The target is a DUF2947 domain-containing protein from Acinetobacter.

Target sequence: MIMDLKSLKECTIPFDQFPLHWRFDDESYTKLNQIHLDQIKPIVPKAAKFLWQYSSEITKNLTLRQNFNRFREISVEDETIKKWLFHTGLAFQQDVYIVWQTDTAIITKWKIFVKFFNAFYYFPDEISIFDSNLNWGLVIHDGKVIFGSNTYD

Starting minibinder: MATFEELKEQVIEAVEYGEENGADDDLLDDLRFLLEAFNKMDDSDVDDLRKKIADVMEAVEAFRESQQ

Backbone model:
């Protein structure tokens, strides 16, 4: 299979093989209802390695404030973070890629990340989020959430 | 063009309709989350809210049509 950003939905693995599944399905952490878990699609490690190339470039661009026209940031400790995420302009049903490591990534809906932010981020995680269009990016880096976009306003 | 209060009322009515008519749990969860978001926002957020809920309200409309 030729790998590109638009074909990754075919490269998923069972949720119980996802290295970070315990963050979402364990009573000791943030246990999500099945309706939400079904929307988290972990990606096979080979495809996650492909996403890592984009993750690395987006992280560089956002931390250096380059290759996007607009940047916003907030501390991960800010109690208004869900409202801030809501104001990014991304649609609820927007499919996004979330990348933690070279072999650890998922496809999910933007709404799932916003609703359950605390399940996705544990200090000192570094996370990148983007989609197949690459017109925006989000990174969590050094305790800050940085959002870059090319959209006007 | 719907105002903040009109959008909030549309979400409230959608929750009630969906609960009474057995809408799927994911749609109800989205609607309930939006309702809680309205409680933490104001008129200055209206354009962003309108954009973000459009696909959810489209799903509500499809559900209403399925009940006819």

Every structure and every change in binding described here comes from computer prediction, and none has been measured.

Does D26H/D30R/F33R cost the starting binder anything in binding to the target? Yes, a large loss is predicted, and the mutant has no reliable docked position. The binder's D26 and D30 form salt bridges with the target's K111, and D30 also pairs with K115, while F33 rests against the target's F86, F92, V114 and K115. Replacing acids and adding arginines beside these lysines probably turns attraction into repulsion. The starting design remains the template, the best design so far, on which each mutant is built.

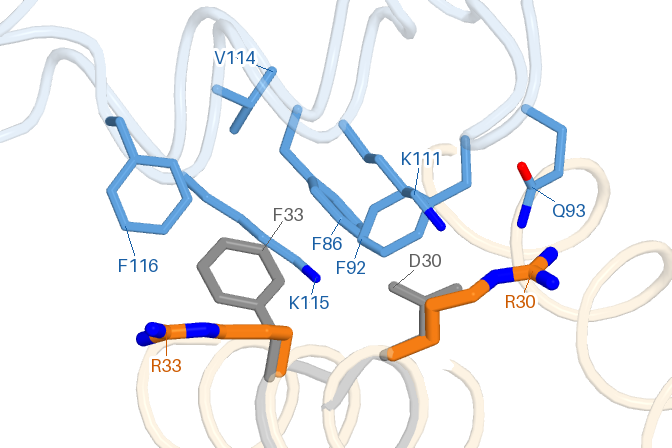
F33R and D30R are overlaid on the template's pose near the target's F86, F92, K111 and K115, with old side chains gray, new ones orange and target residues blue. Each close-up shows one of several predicted models, with close polar atoms joined by dashes; the discussion ignores those that don't recur across predictions.

Does D29E/D30S/D48E compromise recognition of the target? Yes, predicted recognition is badly compromised, with no convincing complex. In the template, D29 hydrogen-bonds to the target's H36 and pairs with K115, and D48 hydrogen-bonds to the target's H87. The glutamates keep their charge but reach farther, while serine cannot make the salt bridges of D30. Any of these could be responsible.

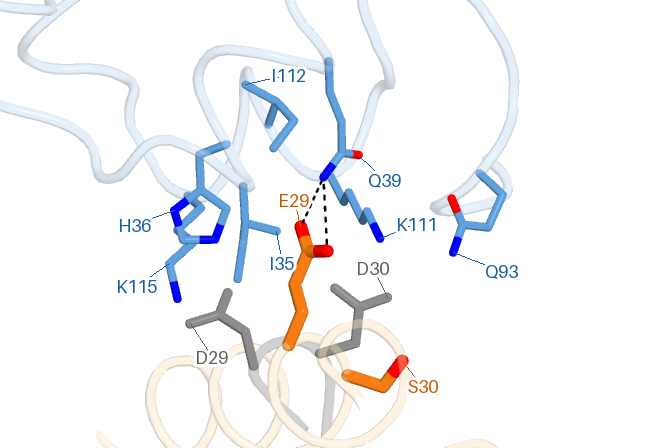
D30S and D29E are shown with the target's H36, Q93, K111 and K115.

Is the D26L/D30W/M41E mutant expected to keep, gain or lose binding? It is likely to lose a great deal, and its placement on the target is uncertain. Leucine and tryptophan cannot replace the hydrogen bonds from D26 and D30 to the target's Q39 and Q93, or their salt bridges. M41E also puts a charge where methionine lies against the target's K83 and F86, probably a poor match for the aromatic ring.

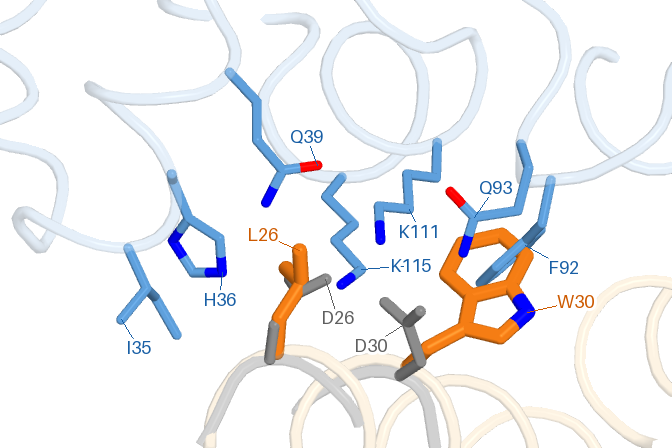
D30W and D26L are overlaid on the template's pose beside the target's Q39, Q93, K111 and K115.

Is D29L/M41H predicted to be an improvement on the template? No, it is a long step backward, with no dependable binding arrangement. Leucine might preserve the contact D29 makes with the target's I35, but not its polar bonds to H36 and K115. Histidine is more polar and less pliable than methionine, which may suit the target's F86 poorly.

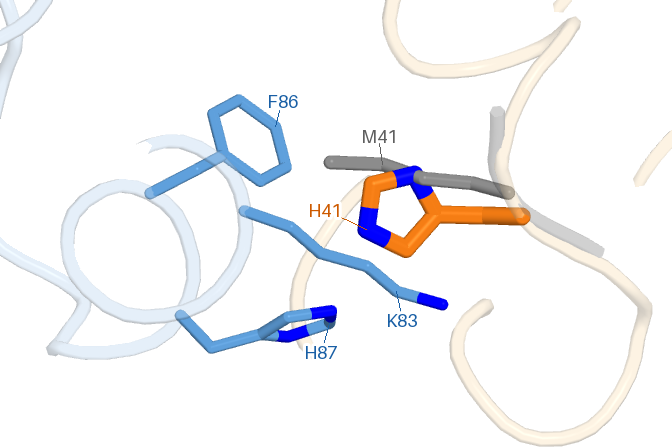
M41H is shown with the target's K83, F86 and H87.

How does F33I/V56Y stack up against the template on binding? It is predicted to fall far behind and finds no clear fit. The binder's F33 and V56 each touch the target's F92. Isoleucine lacks the broad ring of phenylalanine, and tyrosine needs much more room than valine, so this patch may depend on shape as well as hydrophobicity.

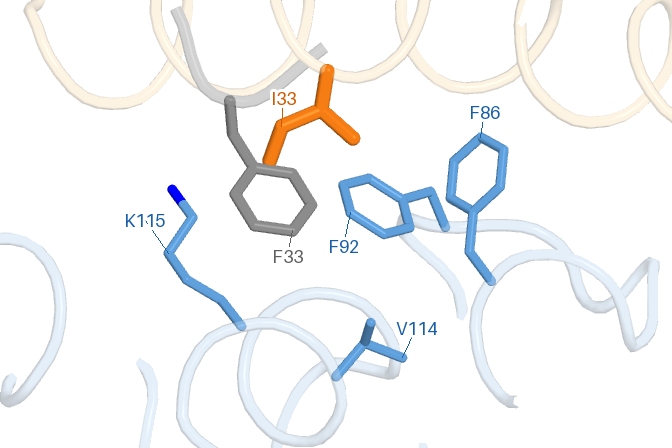
F33I is shown with the target's F86, F92, V114 and K115.

Does F38Y/K52E/D55P cost us anything in binding? Yes, the predicted cost is heavy, and no trustworthy complex emerges. The binder's F38 has no lasting contact with the target, but K52 and D55 hydrogen-bond to the target's backbone at F86 and Q93, respectively. Glutamate cannot donate a hydrogen bond as lysine does, and proline may distort the binder's third helix.

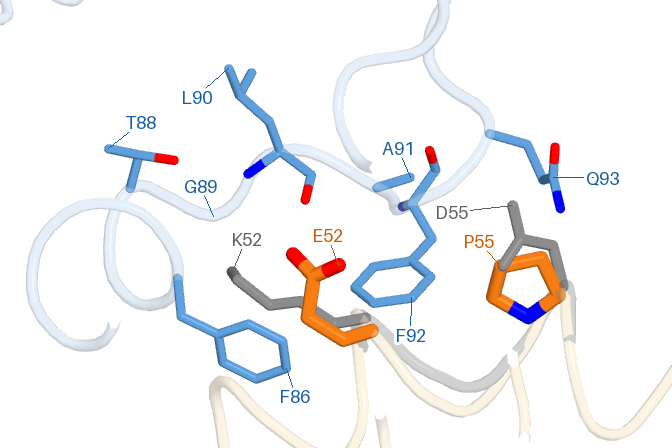
K52E and D55P are overlaid on the template's pose near the target's F86, G89, F92 and Q93.

Does A37G/M41L/K52Q compromise recognition of the target? No, predicted recognition improves, and this mutant becomes the template. G37 gives up a faint contact with the target's F86, while L41 covers K83 and F86 as methionine did. Q52 trades lysine's hydrogen bond to the F86 backbone for wider contact along the target's loop, adding L90 and F92 and a bond between its own backbone and that of F92. The binder's V56 also reaches the target's Q93. Neutral glutamine may settle into this largely nonpolar loop more easily, though the mutations share the credit.

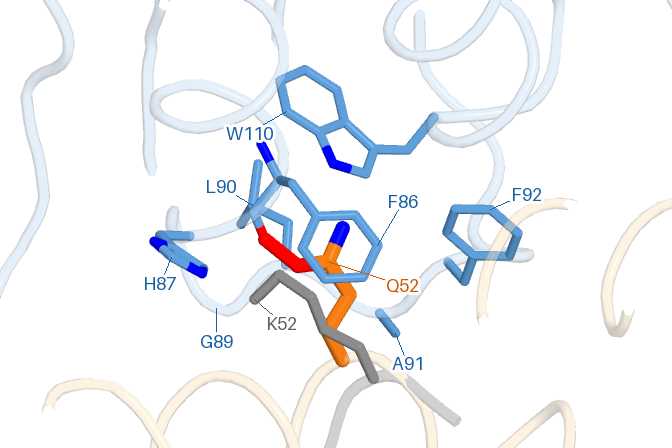
K52Q is shown with the target's F86, G89, L90, F92 and W110.

Should we expect D26E/Q52K to keep, gain or lose binding? It is predicted to lose substantially. E26 retains the bonds to the target's Q39 and K111. The restored lysine hydrogen-bonds to the target's backbone at F86 and L90, but the backbone bond with F92 is gone. The binder's D30 and V56 also lose touch with F92, and D30 loses its K115 salt bridge. This supports glutamine at 52, although the longer E26 could contribute to the loss.

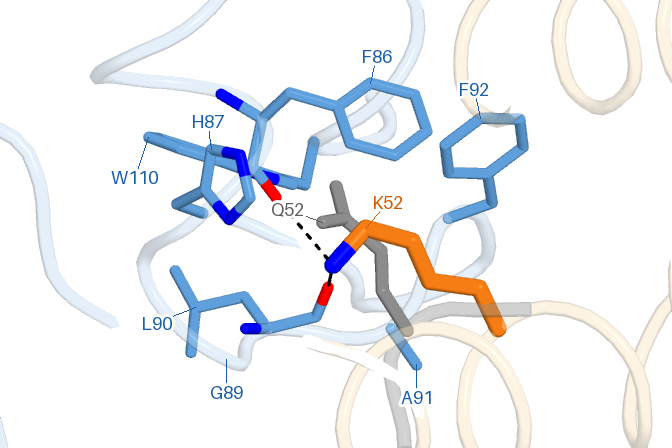
Q52K is shown with the target's F86, G89, L90, F92 and W110.

Is D25E/D45S predicted to improve on the template? Yes, by a wide margin, and it takes over as the template. The binder's residue 25 only grazes the target's I35 before and after. S45 gives up aspartate's hydrogen bond to the target's H87 and now just brushes it. The gains appear elsewhere: the binder's D48 lies against the target's T88, and Q52 hydrogen-bonds to W110. A smaller residue at 45 may let the third helix seat better, but neither mutation is tested alone.

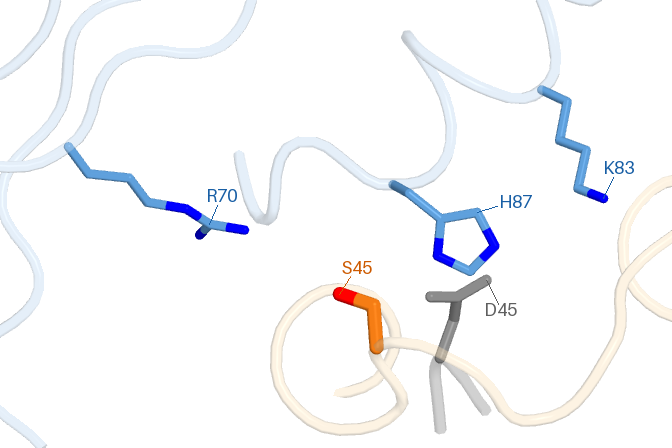
D45S is shown with the target's R70, K83 and H87.

How does L34P/L41H/D47E compare with the template on binding? It trails far behind in the prediction, without a credible docked position. The binder's L34 lies on the target's F86 and F92, and L41 on K83, F86 and H87, while D47 has no regular partner. Proline probably disrupts the second helix, and histidine again removes a nonpolar side chain from beside F86.

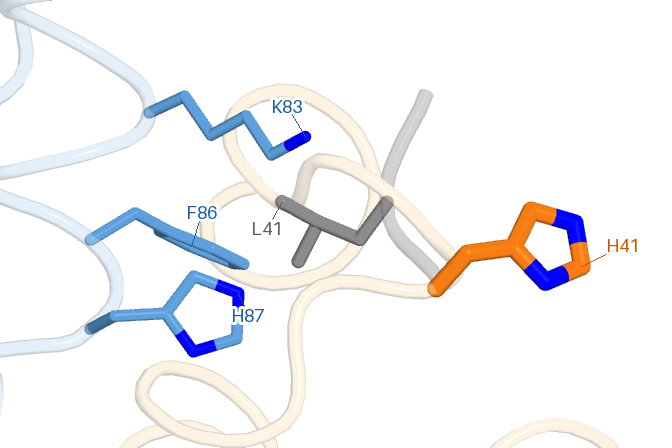
L41H is overlaid on the template's pose with the target's K83, F86 and H87.

Does D29P/D30E/Q52H cost us anything in binding? Yes, much of the predicted binding is lost, along with any well-defined complex. Proline removes the D29 salt bridge to the target's K115 and may bend the helix, while glutamate lengthens the neighboring acid. In this template, Q52 hydrogen-bonds to the target's T88 and W110 and to the backbone of F86 and L90. A rigid histidine ring is unlikely to reproduce that network.

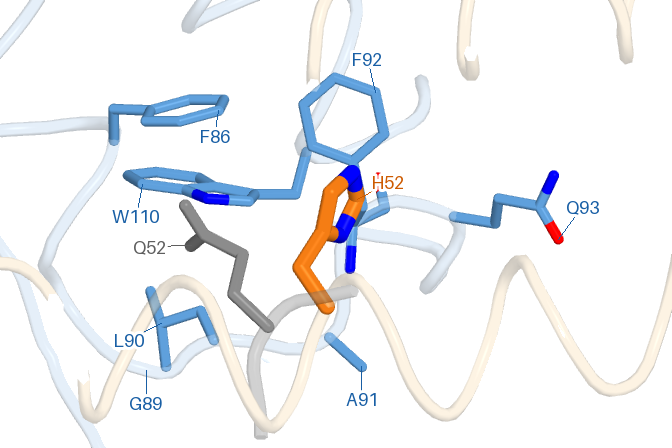
Q52H is overlaid on the template's pose among the target's F86, L90, F92 and W110.

Does D26W/D48Y/D55L compromise recognition of the target? Yes, severely in the prediction, and the binder shifts position. W26 leans on the target's I35 instead of bonding to Q39 and K111. Y48 lies along the target's G89, L90 and F92 and bonds to the L90 backbone, but forfeits the salt bridge D48 makes with R70 in this template. L55 loses the hydrogen bonds to the target's backbone at F92 and Q93, and the binder's D30 loses its K115 salt bridge. The new packing apparently cannot make up for these polar anchors.

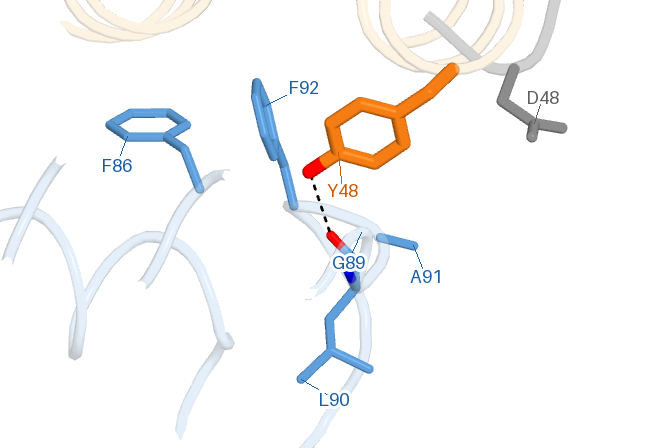
D48Y is shown with the old binder overlaid on the new pose, near the target's G89, L90 and F92.

Is M1E/A59E likely to keep, gain or lose binding? A large loss is predicted. The binder's first residue makes no lasting target contact in either form, and E59 turns a glancing contact with the target's Q93 into a hydrogen bond. However, the binder's D48 loses the target's R70 and T88, and L49 leaves H87. The new bond may tilt the third helix, but the contacts do not establish a cause.

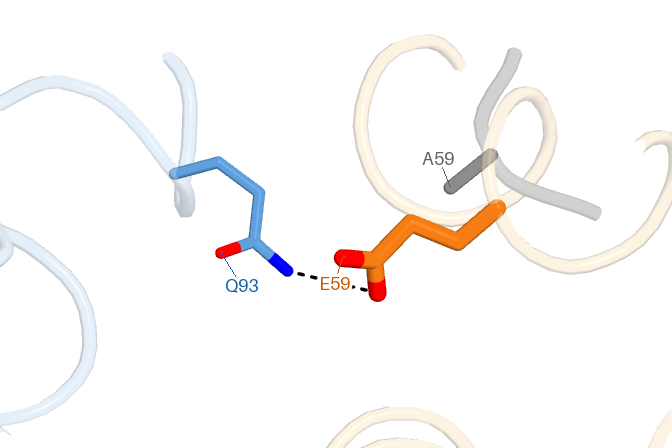
A59E is shown with the target's Q93.

Is L41F/D55E/V56N predicted to be an improvement on the template? No, it is a major setback, and its docking is unresolved. Phenylalanine may crowd the space L41 fills beside the target's F86 and H87. Glutamate may overshoot the backbone groups D55 bonds to, and asparagine puts a polar group where V56 meets the target's F92.

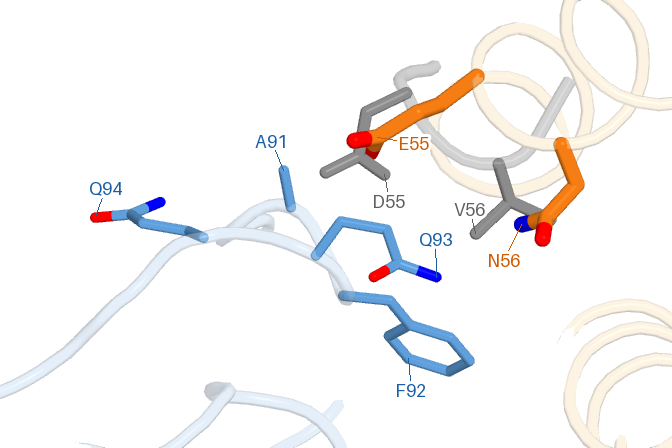
D55E and V56N are shown with the target's A91, F92, Q93 and Q94.

How does K51E/A59E stack up against the template? Its predicted binding is far behind. The binder's K51 rests on the target's G89 and forms a salt bridge with D153; E51 loses that bridge and hardly reaches G89. E59 again bonds to the target's Q93, but the binder's L34 and L41 come away from F86. Charge reversal near D153 is a plausible cause, though A59E also appears in an earlier mutant that fares badly.

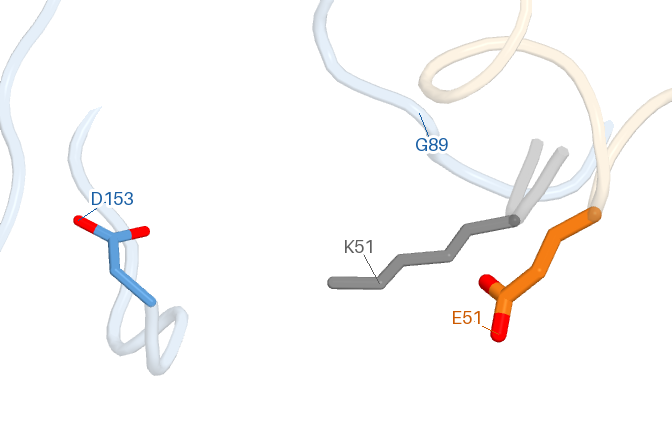
K51E is shown with the target's G89 and D153.

Does F38W/D48S cost us anything in binding? Yes, predicted binding drops sharply. The binder's residue 38 still has no stable target contact. S48 loses the salt bridge to the target's R70 and the contact with T88, only skimming H87 and G89. The binder's L49 also leaves H87, and D55 loses its bond to the F92 backbone. D48 seems to help hold this helix in place, although tryptophan could disturb the binder's own fold.

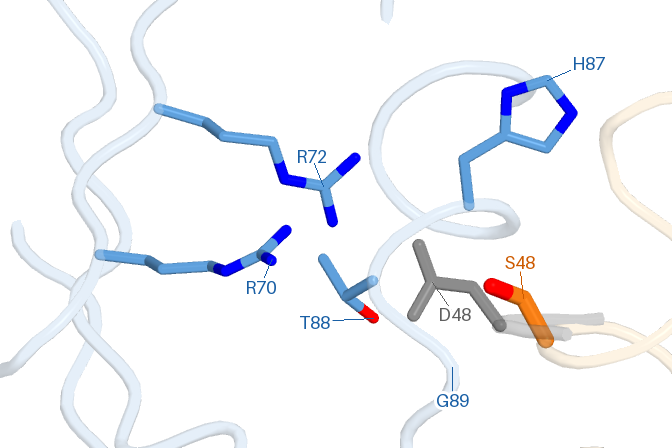
D48S is shown with the target's R70, R72, H87, T88 and G89.

Does F38T/D47K/V56H compromise recognition of the target? Yes, predicted recognition suffers greatly. T38, like F38, has no consistent target partner. K47 gains a hydrogen bond to the backbone of the target's D153, and H56 keeps contact with F92 but not Q93. The binder's D48 swaps the target's R70 for H87 and F86, while F33 loses F86 and D30 loses F92. The added bonds seem to come at the expense of the central packing.

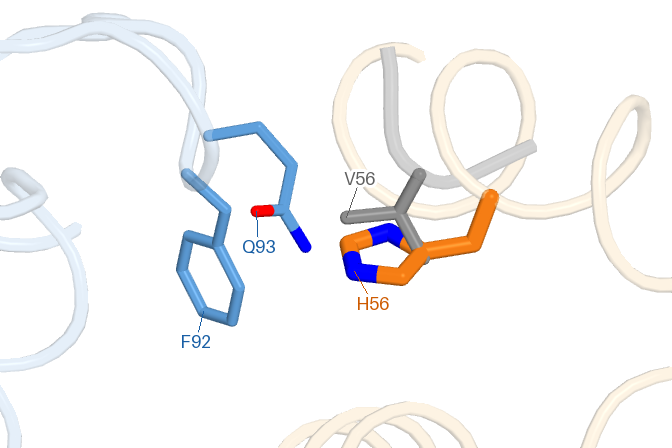
V56H is shown with the target's F92 and Q93.

Is D30Y/F33L expected to keep, gain or lose binding? It is likely to lose heavily, with no secure placement on the target. Tyrosine cannot form the salt bridges from D30 to the target's K111 and K115, and leucine offers less surface than F33 to the target's F86, F92 and V114. These neighbors on the second helix probably provide charge pairing and aromatic packing that the replacements cannot match.

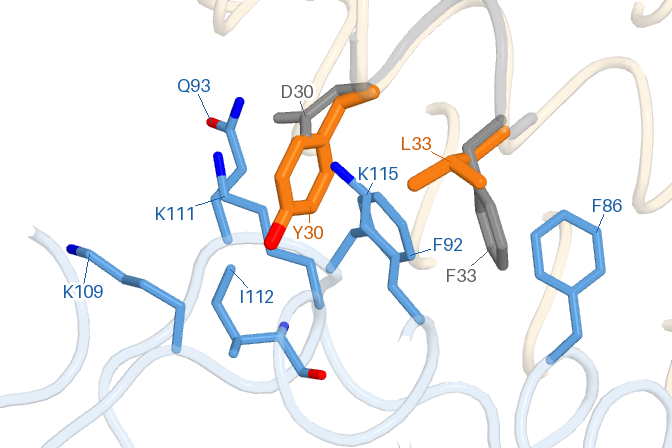
D30Y and F33L are overlaid on the template's pose near the target's F86, F92, K111 and K115.

Is D30E/K51R predicted to improve on the template? No, it is much worse and yields no reliable complex, although each mutation preserves charge. The binder's D30 fits among the target's F92, Q93, K111 and K115, and K51 pairs with D153. Side-chain length and shape may therefore matter as well. Every mutant that replaces D30 loses a well-defined placement, though each carries other mutations too.

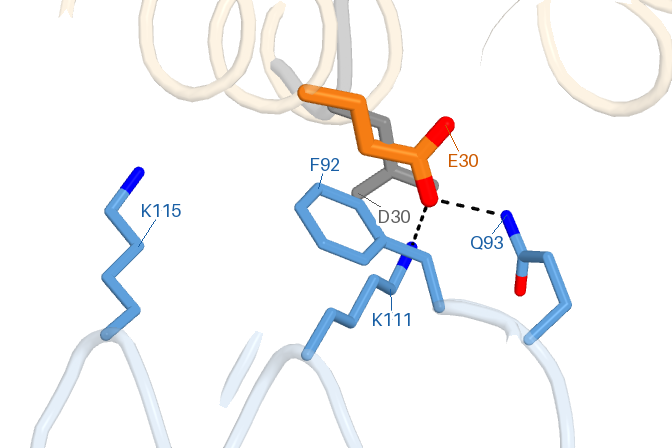
D30E is shown with the target's F92, Q93, K111 and K115.

The best design overall carries D25E/A37G/M41L/D45S/K52Q. Its interface is modelled with confidence, and its predicted binding is far better than that of the starting design.

Final minibinder: MATFEELKEQVIEAVEYGEENGADEDLLDDLRFLLEGFNKLDDSSVDDLRKQIADVMEAVEAFRESQQ

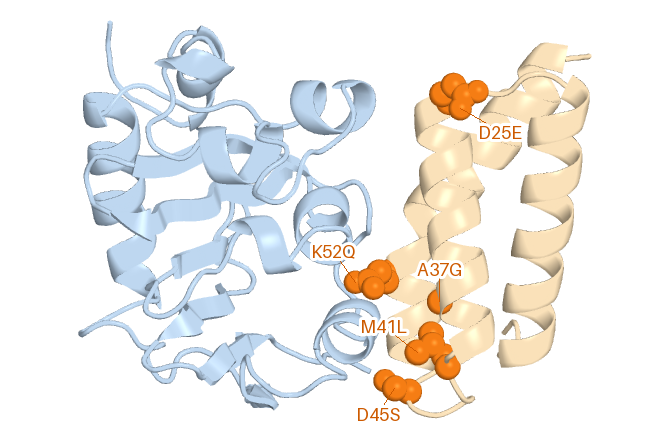
The whole final complex is shown with the target pale blue, the binder pale orange and the side chains that differ from the start as orange spheres.

The predictions favor a nonpolar center bordered by well-placed polar groups, though every preference is inferred from mutations made in combination. On the binder's second helix, they favor aspartates at 26, 29 and 30, facing the target's K111 and K115 and bonding to Q39, H36 and Q93. Around the target's F86 and F92, they favor an aromatic F33 with aliphatic side chains at L34, L41, L49 and V56.

On the third helix, they favor a neutral Q52 that can hydrogen-bond along the target's loop and to W110, with D55 bonding to the backbone of F92 and Q93. The acidic D48 faces the target's R70, and the basic K51 faces D153. A small serine at 45 may help this helix settle.

The predictions argue against reversing these charges, replacing the aspartates with bulky or longer side chains, putting proline in the contact helices, and adding polar or oversized residues to the nonpolar center. They also give no reason to pursue an extra hydrogen bond at 47 or 59 when it comes with the loss of established contacts around the target's R70, F86 and F92.